Our target was an SseB protein N-terminal domain-containing protein from Lachnospiraceae.

Target sequence: MVHSISKEELLEAGCLHAGKLDEAFALYRSAIISANNESDMLVFIRRLYSVNEGAVFADFYYPVLDAQSQERFRACLNGPQLKMAEAFQASDGQVYYPLEEERMLDFLVVATARNWLFSTFYFADKKAMLWGNYDLKFPIFCEDEANLQEYMELAKVYGLECHK

Starting binder: SAEEAFGLASRIEEALEDGDEEEADEAFEQMLEFVSDDFRAELREIFEEVKARPGTTAPRYYFHNLSRLLFFALLQ

Backbone model:
């Protein structure tokens, strides 16, 4: 079981936040991180989890979607994935979760990469937001250019492309 | 421009929050002028999902998806 947190708790943990993509582009330094396949993106994001020593959060809307939308998402899942999805417990319509185990990260990255349900990933130690998007082209947002360049260099080490 | 397209996405969100479906429809049709025909059907599909779910957390998710597809379409 993993319990939701508020936006305020997300911010108190040190995460960056934006309410929508155009706000993120206006507030932060950014680049587009592109992978050729799901596996390469997953390996990269696992490395980000390690770099941030597990101080990582994500949004996950499944628990607060309407019943029809929930059924549509469930239809994509195998047994273990369904069990993982049902472990997310929302309170007060909250959508943010601490990713206390790497397997939670793995699940959300797969769901995002397959366009089943998109998540944004929030890295609290080496502060960044990584927005899941179509075609494995994920914008990343940082407070400053130096931090952004470090993430871009790391992505290139993992065989990903980076575009400003 | 991408700035203009995202400005229209914000107009859609504000219009739906105000219950002004006509303004939302108008802003959406203007937004489609910035993207190739290849994306218009899927963008419309997501827009209809947003309109179908007023006043819940689900509309916010679908609005994020509208913005996600718009961003991807503008990259092409």
């Amino acid at each position: 079981m993993v319990h939701s947190i508020s936006k305020e708790e997300l911010l108190e943990a040190g995460c960056l936040h934006a309410g929508k993509l155009d706000e993120a582009f206006a507030l932060y330094r950014s680049a587009i991180i592109s992978a050729n396949n799901e596996s390469d993106m997953l390996v990269f994001i696992r490395r980000l989890y390690s770099v941030n020593e597990g101080a990582v959060f994500a949004d996950f809307y499944y628990p607060v979607l309407d019943a029809q939308s929930q059924e549509r998402f469930r239809a994509c899942l195998n047994g273990p994935q369904l069990k993982m999805a049902e472990a997310f417990q929302a309170s007060d319509g909250q959508v943010y979760y601490p990713l206390e185990e790497e397997r939670m990260l793995d699940f959300l990255v797969v769901a995002t990469a397959r366009n089943w349900l998109f998540s944004t990933f929030y890295f609290a130690d080496k502060k960044a937001m990584l927005w899941g998007n179509y075609d494995l082209k994920f914008p990343i947002f940082c407070e400053d250019e130096a931090n952004l360049q470090e993430y871009m260099e790391l992505a290139k080490v993992y065989g990903l492309e980076c575009h400003k | 421009s991408a700035e203009e397209a995202f400005g229209l996405a914000s107009r859609i969100e504000e219009a739906l929050e105000d219950g002004d479906e006509e303004e939302a429809d108008e802003a959406f049709e203007q937004m489609l002028e910035f993207v190739s025909d290849d994306f218009r059907a899927e963008l419309r599909e997501i827009f209809e999902e947003v309109k179908a779910r007023p006043g819940t957390t689900a509309p916010r998710y679908y609005f994020h998806n509208l913005s996600r597809l718009l961003f991807f379409a503008l990259l092409q």

Every structure and every rise or fall in binding was predicted by computation, and none was checked by measurement.

## Candidate 1

We began with Ala2→Arg/Ser10→Asn/Ser67→Glu/Phe72→Ala in the binder. Ala2 had no steady partner, Ser10 hydrogen-bonded to target Asp22, Ser67 grazed target Leu21, and Phe72 lay against target Tyr134, Asp135 and Lys137.

With the starting binder as the baseline, these mutations raised predicted affinity, and the candidate became the current lead. Arg2 reached target Phe25, Asn10 added a hydrogen bond to target Lys20, and Ala72 kept only target Tyr134. Glu67 settled against target Lys20 and Leu21 and hydrogen-bonded to the backbone of Leu21 and Asp22. That anchoring may have helped, though no mutation was tested alone.

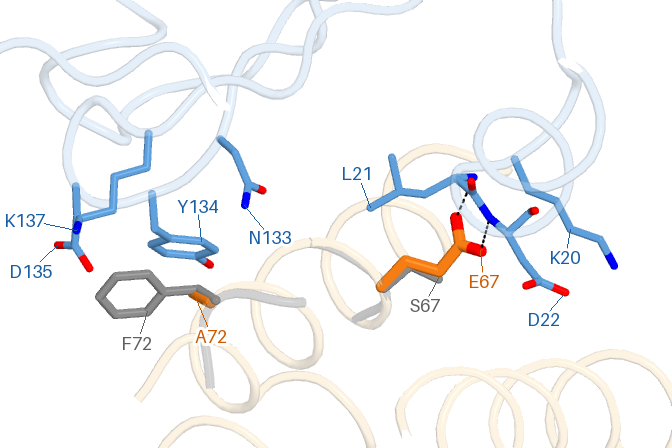
Phe72→Ala and Ser67→Glu, with old side chains gray and new ones orange, near target residues in blue, including Leu21, Asp22 and Tyr134. In every panel, a dashed line is a polar contact in that particular model; the description keeps to bonds found in a majority of the models.

## Candidate 2

Next came Phe34→Ala/Leu43→Ile/Tyr61→Leu/Glu67→Ile. The first two positions had no steady target contacts, while Glu67 held its backbone bonds. Binder Tyr61 nestled against the target's own Tyr61, Leu65 and Leu117 and hydrogen-bonded to its Phe118 backbone.

The predicted effect on binding was strongly unfavorable. Leu61 and Ile67 retained hydrophobic contacts, but neither side chain could hydrogen-bond, which suggested that packing alone was insufficient.

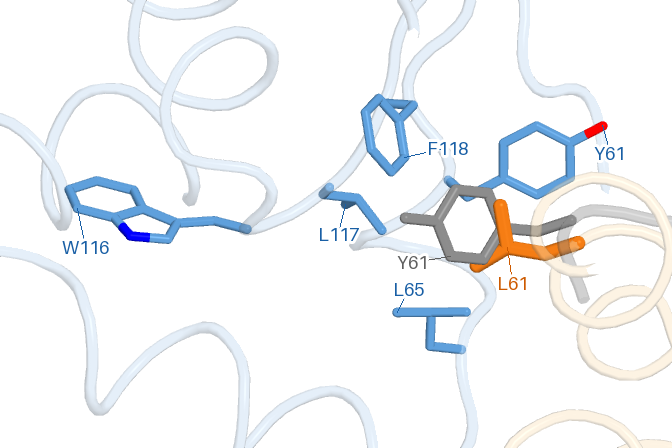
Tyr61→Leu beside target Tyr61, Leu65, Leu117 and Phe118.

## Candidate 3

This candidate carried Ser36→Gly/Tyr62→Leu/Glu67→Ser/Phe71→Leu. Ser36 had no steady partner, Tyr62 hydrogen-bonded to target Ser69, Glu67 gripped the target backbone, and Phe71 touched target Leu21, Phe25, Ile32 and Pro139.

When these went into the current lead, predicted affinity fell. Leu62 lost contact, Ser67 only brushed target Leu21, and Leu71 no longer reached target Ile32. The missing hydrogen bonds were a plausible cause.

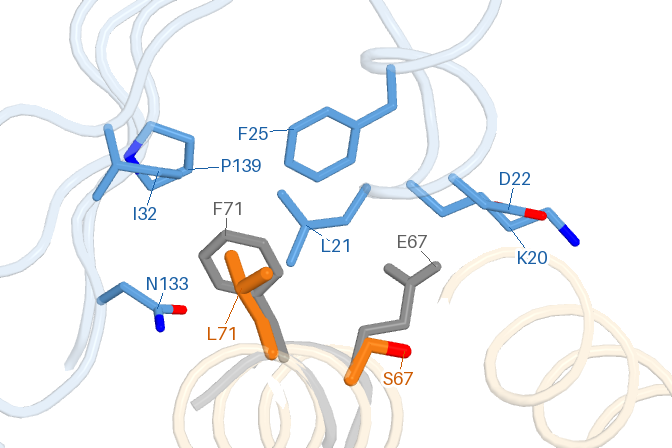
Phe71→Leu and Glu67→Ser near target Leu21, Asp22, Phe25 and Ile32.

## Candidate 4

Then came Ala58→Thr/Phe71→Leu, both in the binder's fourth helix. Ala58 had no lasting target contact, and Phe71 occupied the hydrophobic patch we just met.

The model suggested that the pair left affinity higher than before, making this the current lead. Thr58 met target Leu65, while Leu71 kept target Leu21, Phe25 and Pro139. Leucine apparently sufficed on that patch, and threonine's added contact may have supplied the gain.

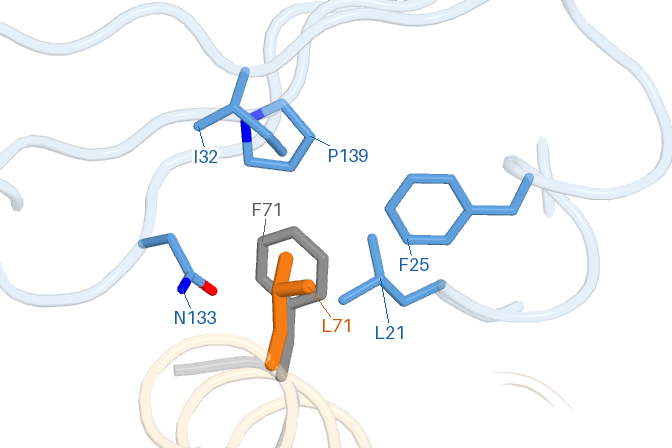
Phe71→Leu among target Leu21, Phe25, Ile32 and Pro139.

## Candidate 5

Here the mutations were Glu13→Asp/Tyr62→Trp/Glu67→Val/Leu75→Ala. Glu13 formed a salt bridge with target Lys20, Tyr62 hydrogen-bonded to target Ser69 and Arg72, Glu67 bonded to the target backbone, and Leu75 touched target Ile32 and Lys137.

Our model suggested that this set severely hindered recognition of the target. Asp13 preserved the salt bridge, but Trp62 and Val67 lost the hydrogen bonds, and Ala75 fell out of contact. Several losses probably added up.

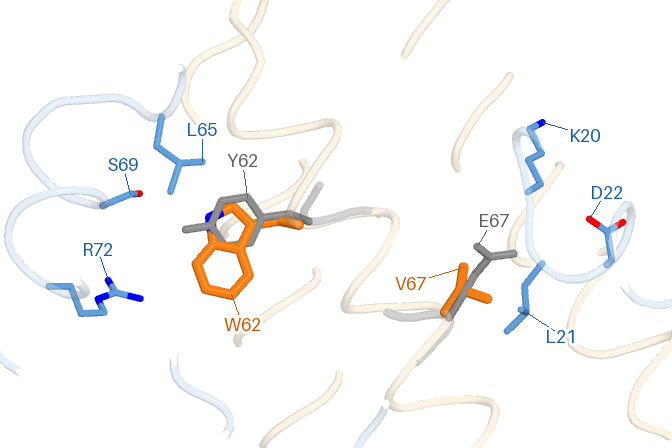
Glu67→Val and Tyr62→Trp with target Leu21, Asp22, Ser69 and Arg72.

## Candidate 6

The next set was Arg2→Tyr/Phe6→Leu/Thr58→Ser/Arg68→Met. Arg2 touched target Phe25, Phe6 target Leu21 and Asp22, and Thr58 target Leu65. Arg68 lay among target Phe118, Trp131, Asn133 and Tyr134, hydrogen-bonding to the target's Gly132 backbone and, through its own backbone, to Asn133.

Against the current lead, these mutations sharply lowered predicted affinity. Tyr2 and Ser58 lost their predecessors' contacts, although Leu6 gained target Phe25. Met68 preserved the packing but neither hydrogen bond, hinting that arginine offered more than length.

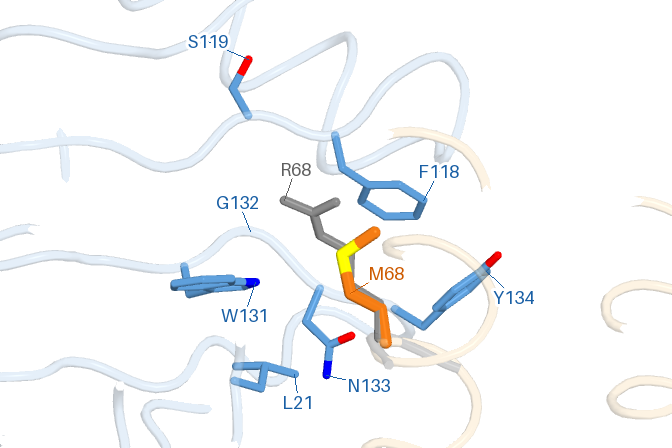
Arg68→Met among target Phe118, Trp131, Gly132 and Tyr134.

## Candidate 7

Glu13→Leu/Arg68→Met changed the binder's salt-bridge partner for target Lys20 and the arginine bonded to target Gly132.

The computed effect on binding was heavily unfavorable. Leu13 merely skimmed target Lys20, and Met68 lacked both hydrogen bonds and the contact with target Trp131. Both sites seemed to prefer charged side chains, though their contributions could not be separated.

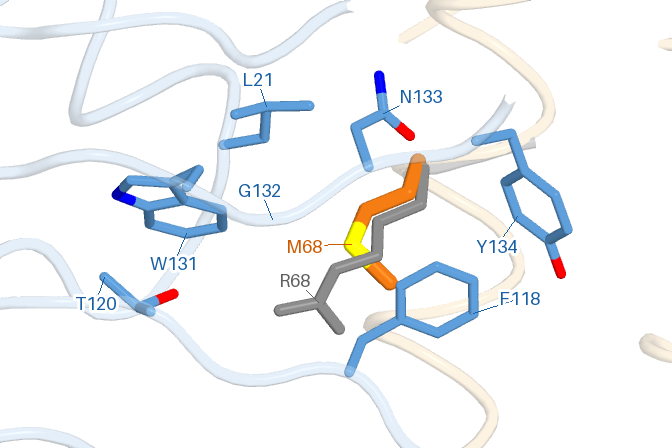
Arg68→Met beside target Phe118, Trp131, Gly132 and Asn133.

## Candidate 8

We then had Arg53→Met/Tyr61→Ala. Arg53, in a binder loop, formed a salt bridge with target Asp66 but sat near the like charge of target Arg72. Binder Tyr61 covered its hydrophobic patch and bonded to target Phe118.

With this pair in the binder, predicted affinity fell steeply. Met53 found no steady partner, and Ala61 touched only target Tyr61. Any relief from charge repulsion was presumably outweighed by lost bonds and packing.

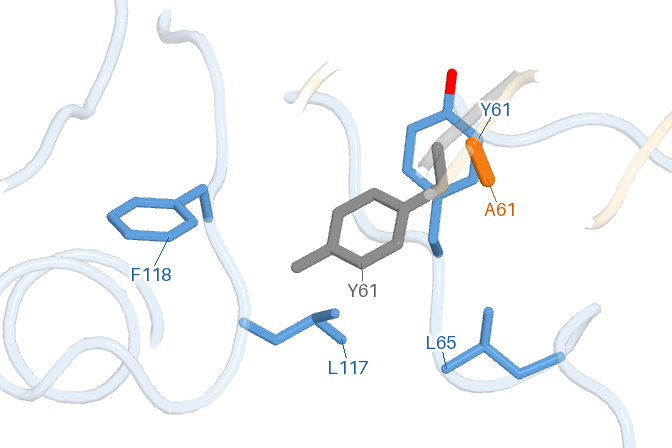
Tyr61→Ala facing target Tyr61, Leu65, Leu117 and Phe118.

## Candidate 9

Asn10→Tyr/Arg68→Glu replaced the asparagine bonded to target Lys20 and Asp22, and the arginine lying among the target's aromatic rings.

The model put affinity far lower than before. Tyr10 touched both partners but bonded only to Asp22. Glu68 hydrogen-bonded to target Trp131 instead of Gly132 and Asn133. A carboxylate cannot donate a hydrogen bond to a backbone carbonyl as arginine can, which may explain part of the drop.

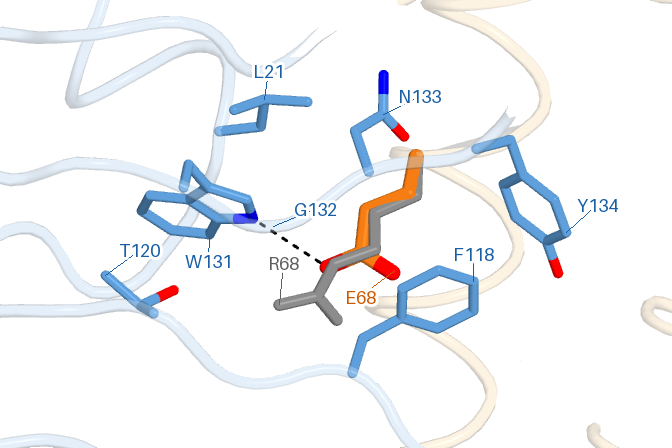
Arg68→Glu with target Phe118, Trp131, Gly132 and Asn133.

## Candidate 10

Phe6→Val/Glu13→Leu altered the binder's first helix, where Phe6 rested on target Leu21 and Asp22, and Glu13 paired with target Lys20.

Our model suggested that recognition suffered greatly. Val6 kept the same neighbors, while Leu13 had none on the target. Binder Glu14 picked up a salt bridge to target Lys20, but binder Asn10 lost its bond to that lysine. The substitute bridge apparently could not make up for these changes, and valine's smaller surface may also have hurt.

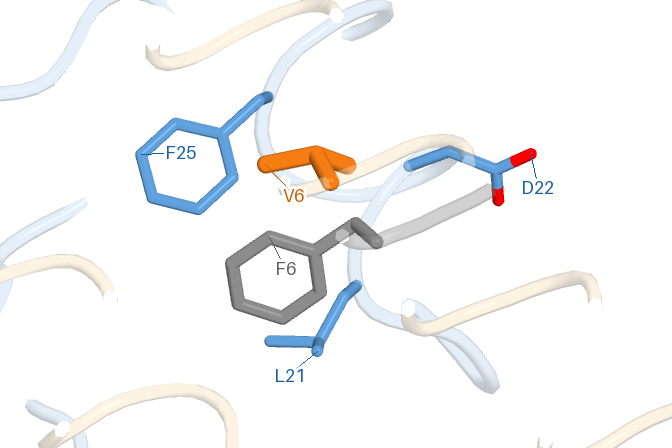
Phe6→Val near target Leu21, Asp22 and Phe25.

## Candidate 11

Next was Ala41→Pro/His64→Leu. Ala41, in the binder's third helix, had no steady target contact. His64 leaned on target Lys20 and hydrogen-bonded to the backbone of target Gly19.

Relative to the current lead, the pair raised predicted affinity, and both mutations were carried forward. Leu64 touched target Lys20 and Tyr61, binder Arg60 took over the Gly19 bond, and binder Arg68 gained one to target Thr120. Leucine plausibly added packing while that backbone stayed satisfied. Pro41 remained out of contact, though it could have acted indirectly.

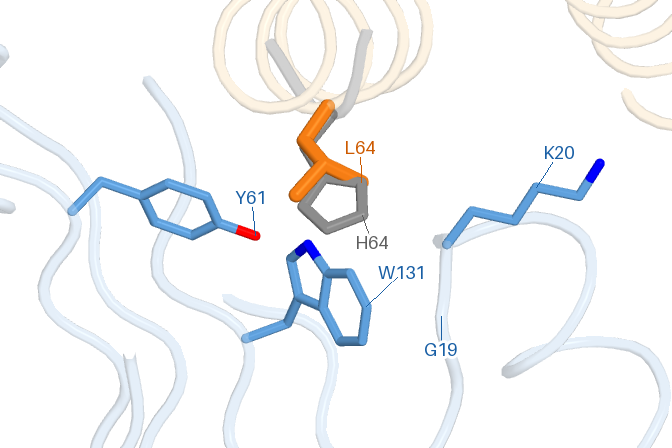
His64→Leu among target Gly19, Lys20, Tyr61 and Trp131.

## Candidate 12

This candidate combined Arg2→Tyr/Phe6→Tyr/Tyr61→Arg/Ala72→Met. Arg2 touched target Phe25, Phe6 target Leu21 and Asp22, and Ala72 target Tyr134. Binder Tyr61 still bonded to target Phe118.

The predicted effect on binding was very unfavorable. Tyr2 lost contact, Tyr6 kept its neighbors, and Met72 added target Asp135 and Lys137. Arg61 retained the packing but lost the backbone bond, and its charge probably suited the nearby target leucines poorly.

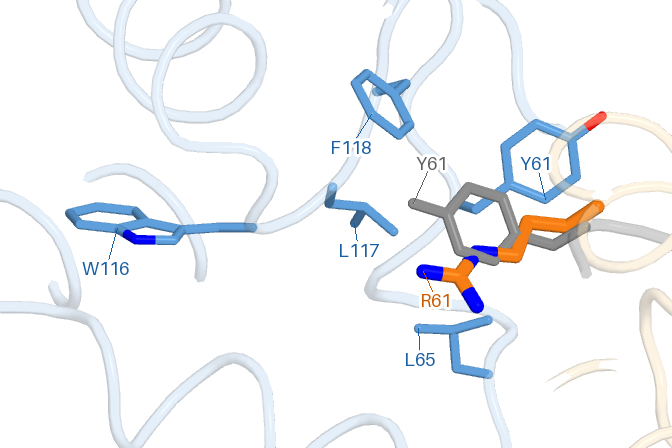
Tyr61→Arg beside target Tyr61, Leu65, Leu117 and Phe118.

## Candidate 13

Asn65→Phe/Glu67→Tyr brought two rings into the binder's fourth helix. Asn65 had touched target Phe118, and Glu67 had bonded to the backbone of target Leu21 and Asp22.

Once these were in, modelled affinity dropped a long way. Phe65 added target Tyr134, while Tyr67 rested on target Lys20 and Leu21 without hydrogen bonds. Extra aromatic surface seemed a poor exchange for a carboxylate able to accept bonds from backbone amides.

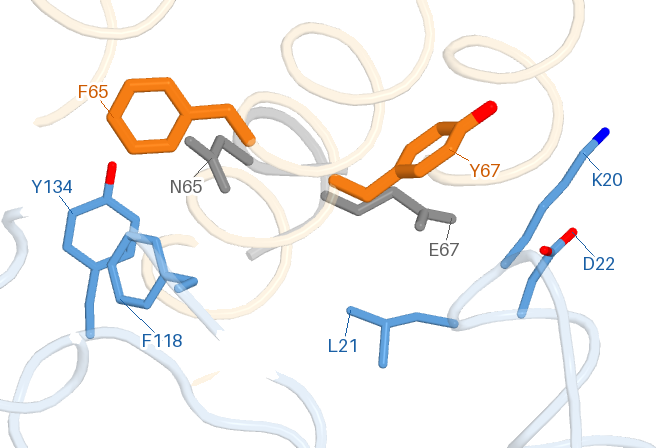
Glu67→Tyr and Asn65→Phe with target Leu21, Asp22, Phe118 and Tyr134.

## Candidate 14

Then came Arg53→Thr/Leu64→Trp. Arg53 paired with target Asp66 and hydrogen-bonded to target Gln68, while Leu64 touched target Lys20 and Tyr61.

The model suggested that affinity ended up much lower. Thr53 made no steady contact. Trp64 kept leucine's neighbors and bonded to target Gly19, but binder Arg60 lost its own bond there. The missing salt bridge, crowding by tryptophan, or both could have been responsible.

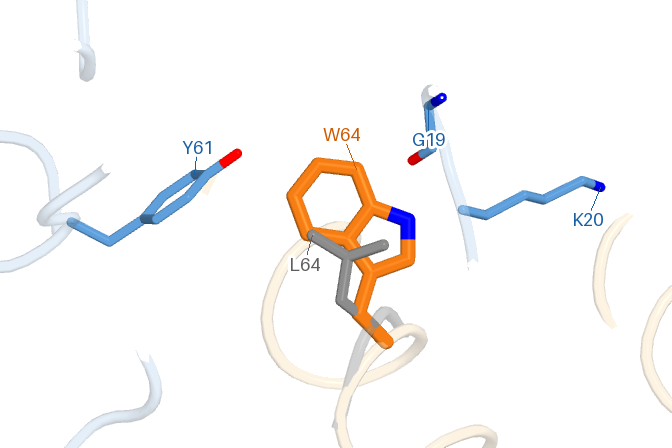
Leu64→Trp near target Gly19, Lys20 and Tyr61.

## Candidate 15

Leu64→Ile/Gln76→Pro changed the same leucine beside target Lys20 and Tyr61, along with the binder's terminal residue, which grazed target Asp135.

Our model suggested that the pair hindered recognition. Ile64 touched target Trp131 in place of leucine's partners, and the Pro76 backbone bonded to target Lys137. Isoleucine branches closer to the backbone and may have fitted less well, though proline could share the blame.

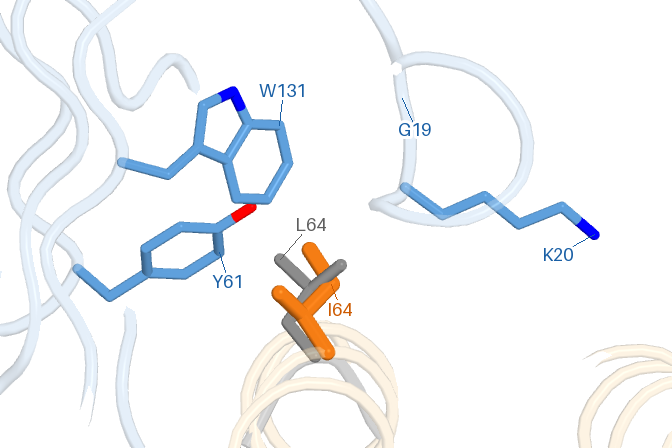
Leu64→Ile with target Lys20, Tyr61 and Trp131.

## Candidate 16

Here we had Glu49→Asp/Tyr61→His/Glu67→Met/Leu69→Asp. Glu49 formed a salt bridge with target Arg72, binder Tyr61 and Glu67 bonded to the target backbone, and Leu69 lay against target Tyr134.

Compared with the current lead, this set greatly lowered predicted affinity. The binder could not be placed reliably on the target, so there were no new contacts to explain the result.

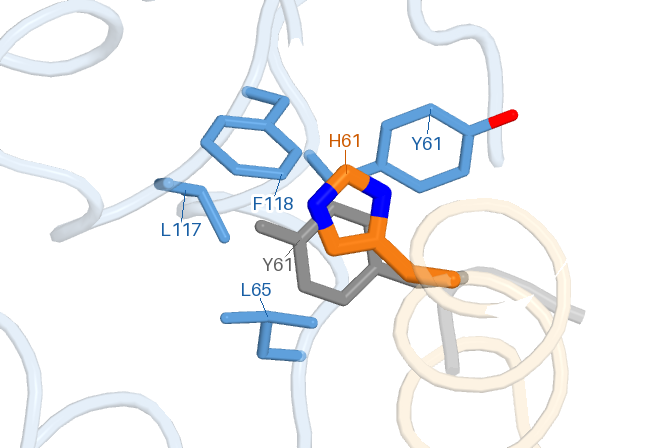
Tyr61→His with target Tyr61, Leu65, Leu117 and Phe118.

## Candidate 17

Asn10→Tyr/Leu64→Gln replaced the asparagine bonded to target Lys20 and Asp22, and the leucine touching target Lys20 and Tyr61.

When these entered the binder, predicted affinity fell. Tyr10 only brushed those partners. Gln64 touched target Trp131 and bonded to target Gly19, while binder Arg60 lost that bond. Giving up asparagine's bonds and leucine's packing probably contributed.

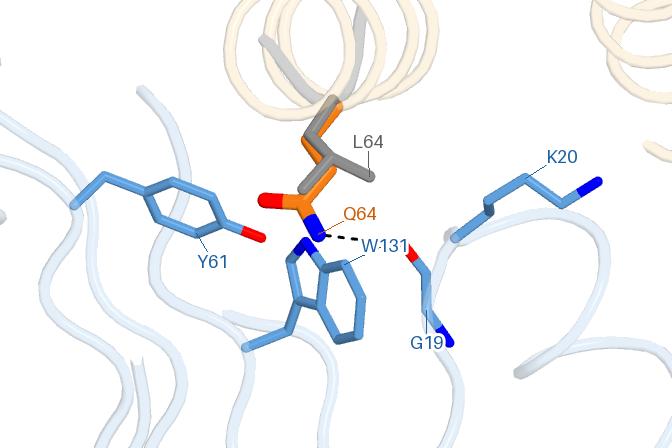
Leu64→Gln among target Gly19, Lys20, Tyr61 and Trp131.

## What the predictions favored

Candidate 11 was the best overall, with predicted binding far better than at the start. It carried Ala2→Arg/Ser10→Asn/Ala41→Pro/Ala58→Thr/His64→Leu/Ser67→Glu/Phe71→Leu/Phe72→Ala.

Final binder: SREEAFGLANRIEEALEDGDEEEADEAFEQMLEFVSDDFRPELREIFEEVKARPGTTTPRYYFLNLERLLLAALLQ

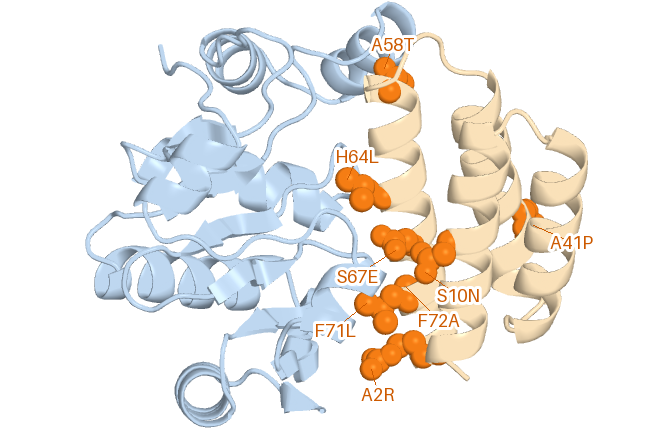
The final complex, with the target pale blue, the binder pale orange, and side chains that differ from the start as orange spheres.

Mutations always came in groups, so the lessons for individual positions were inferences. The predictions favored an interface built on the binder's fourth helix, with three side chains bonding to the target's backbone: Tyr61 to Phe118, Glu67 to Leu21 and Asp22, and Arg68 to Gly132. Every candidate that replaced one of them fared worse, even when packing survived.

Around these, the predictions favored modest side chains for packing: Thr58 on target Leu65, Leu64 on target Lys20 and Tyr61, and leucines at 69, 71 and 75 on target Tyr134, Phe25 and Ile32, respectively. Large rings at binder positions 71 and 72 seemed dispensable. Polar support came from binder Asn10 and Glu13 at target Lys20, and from binder Glu49, Arg53 and Tyr62 around target Asp66, Ser69 and Arg72.

The changes to avoid, by these predictions, were trading those hydrogen bonds and salt bridges for hydrophobic bulk, reversing the charge at binder position 68, and replacing binder Leu64 with a bulkier, more polar or differently branched side chain.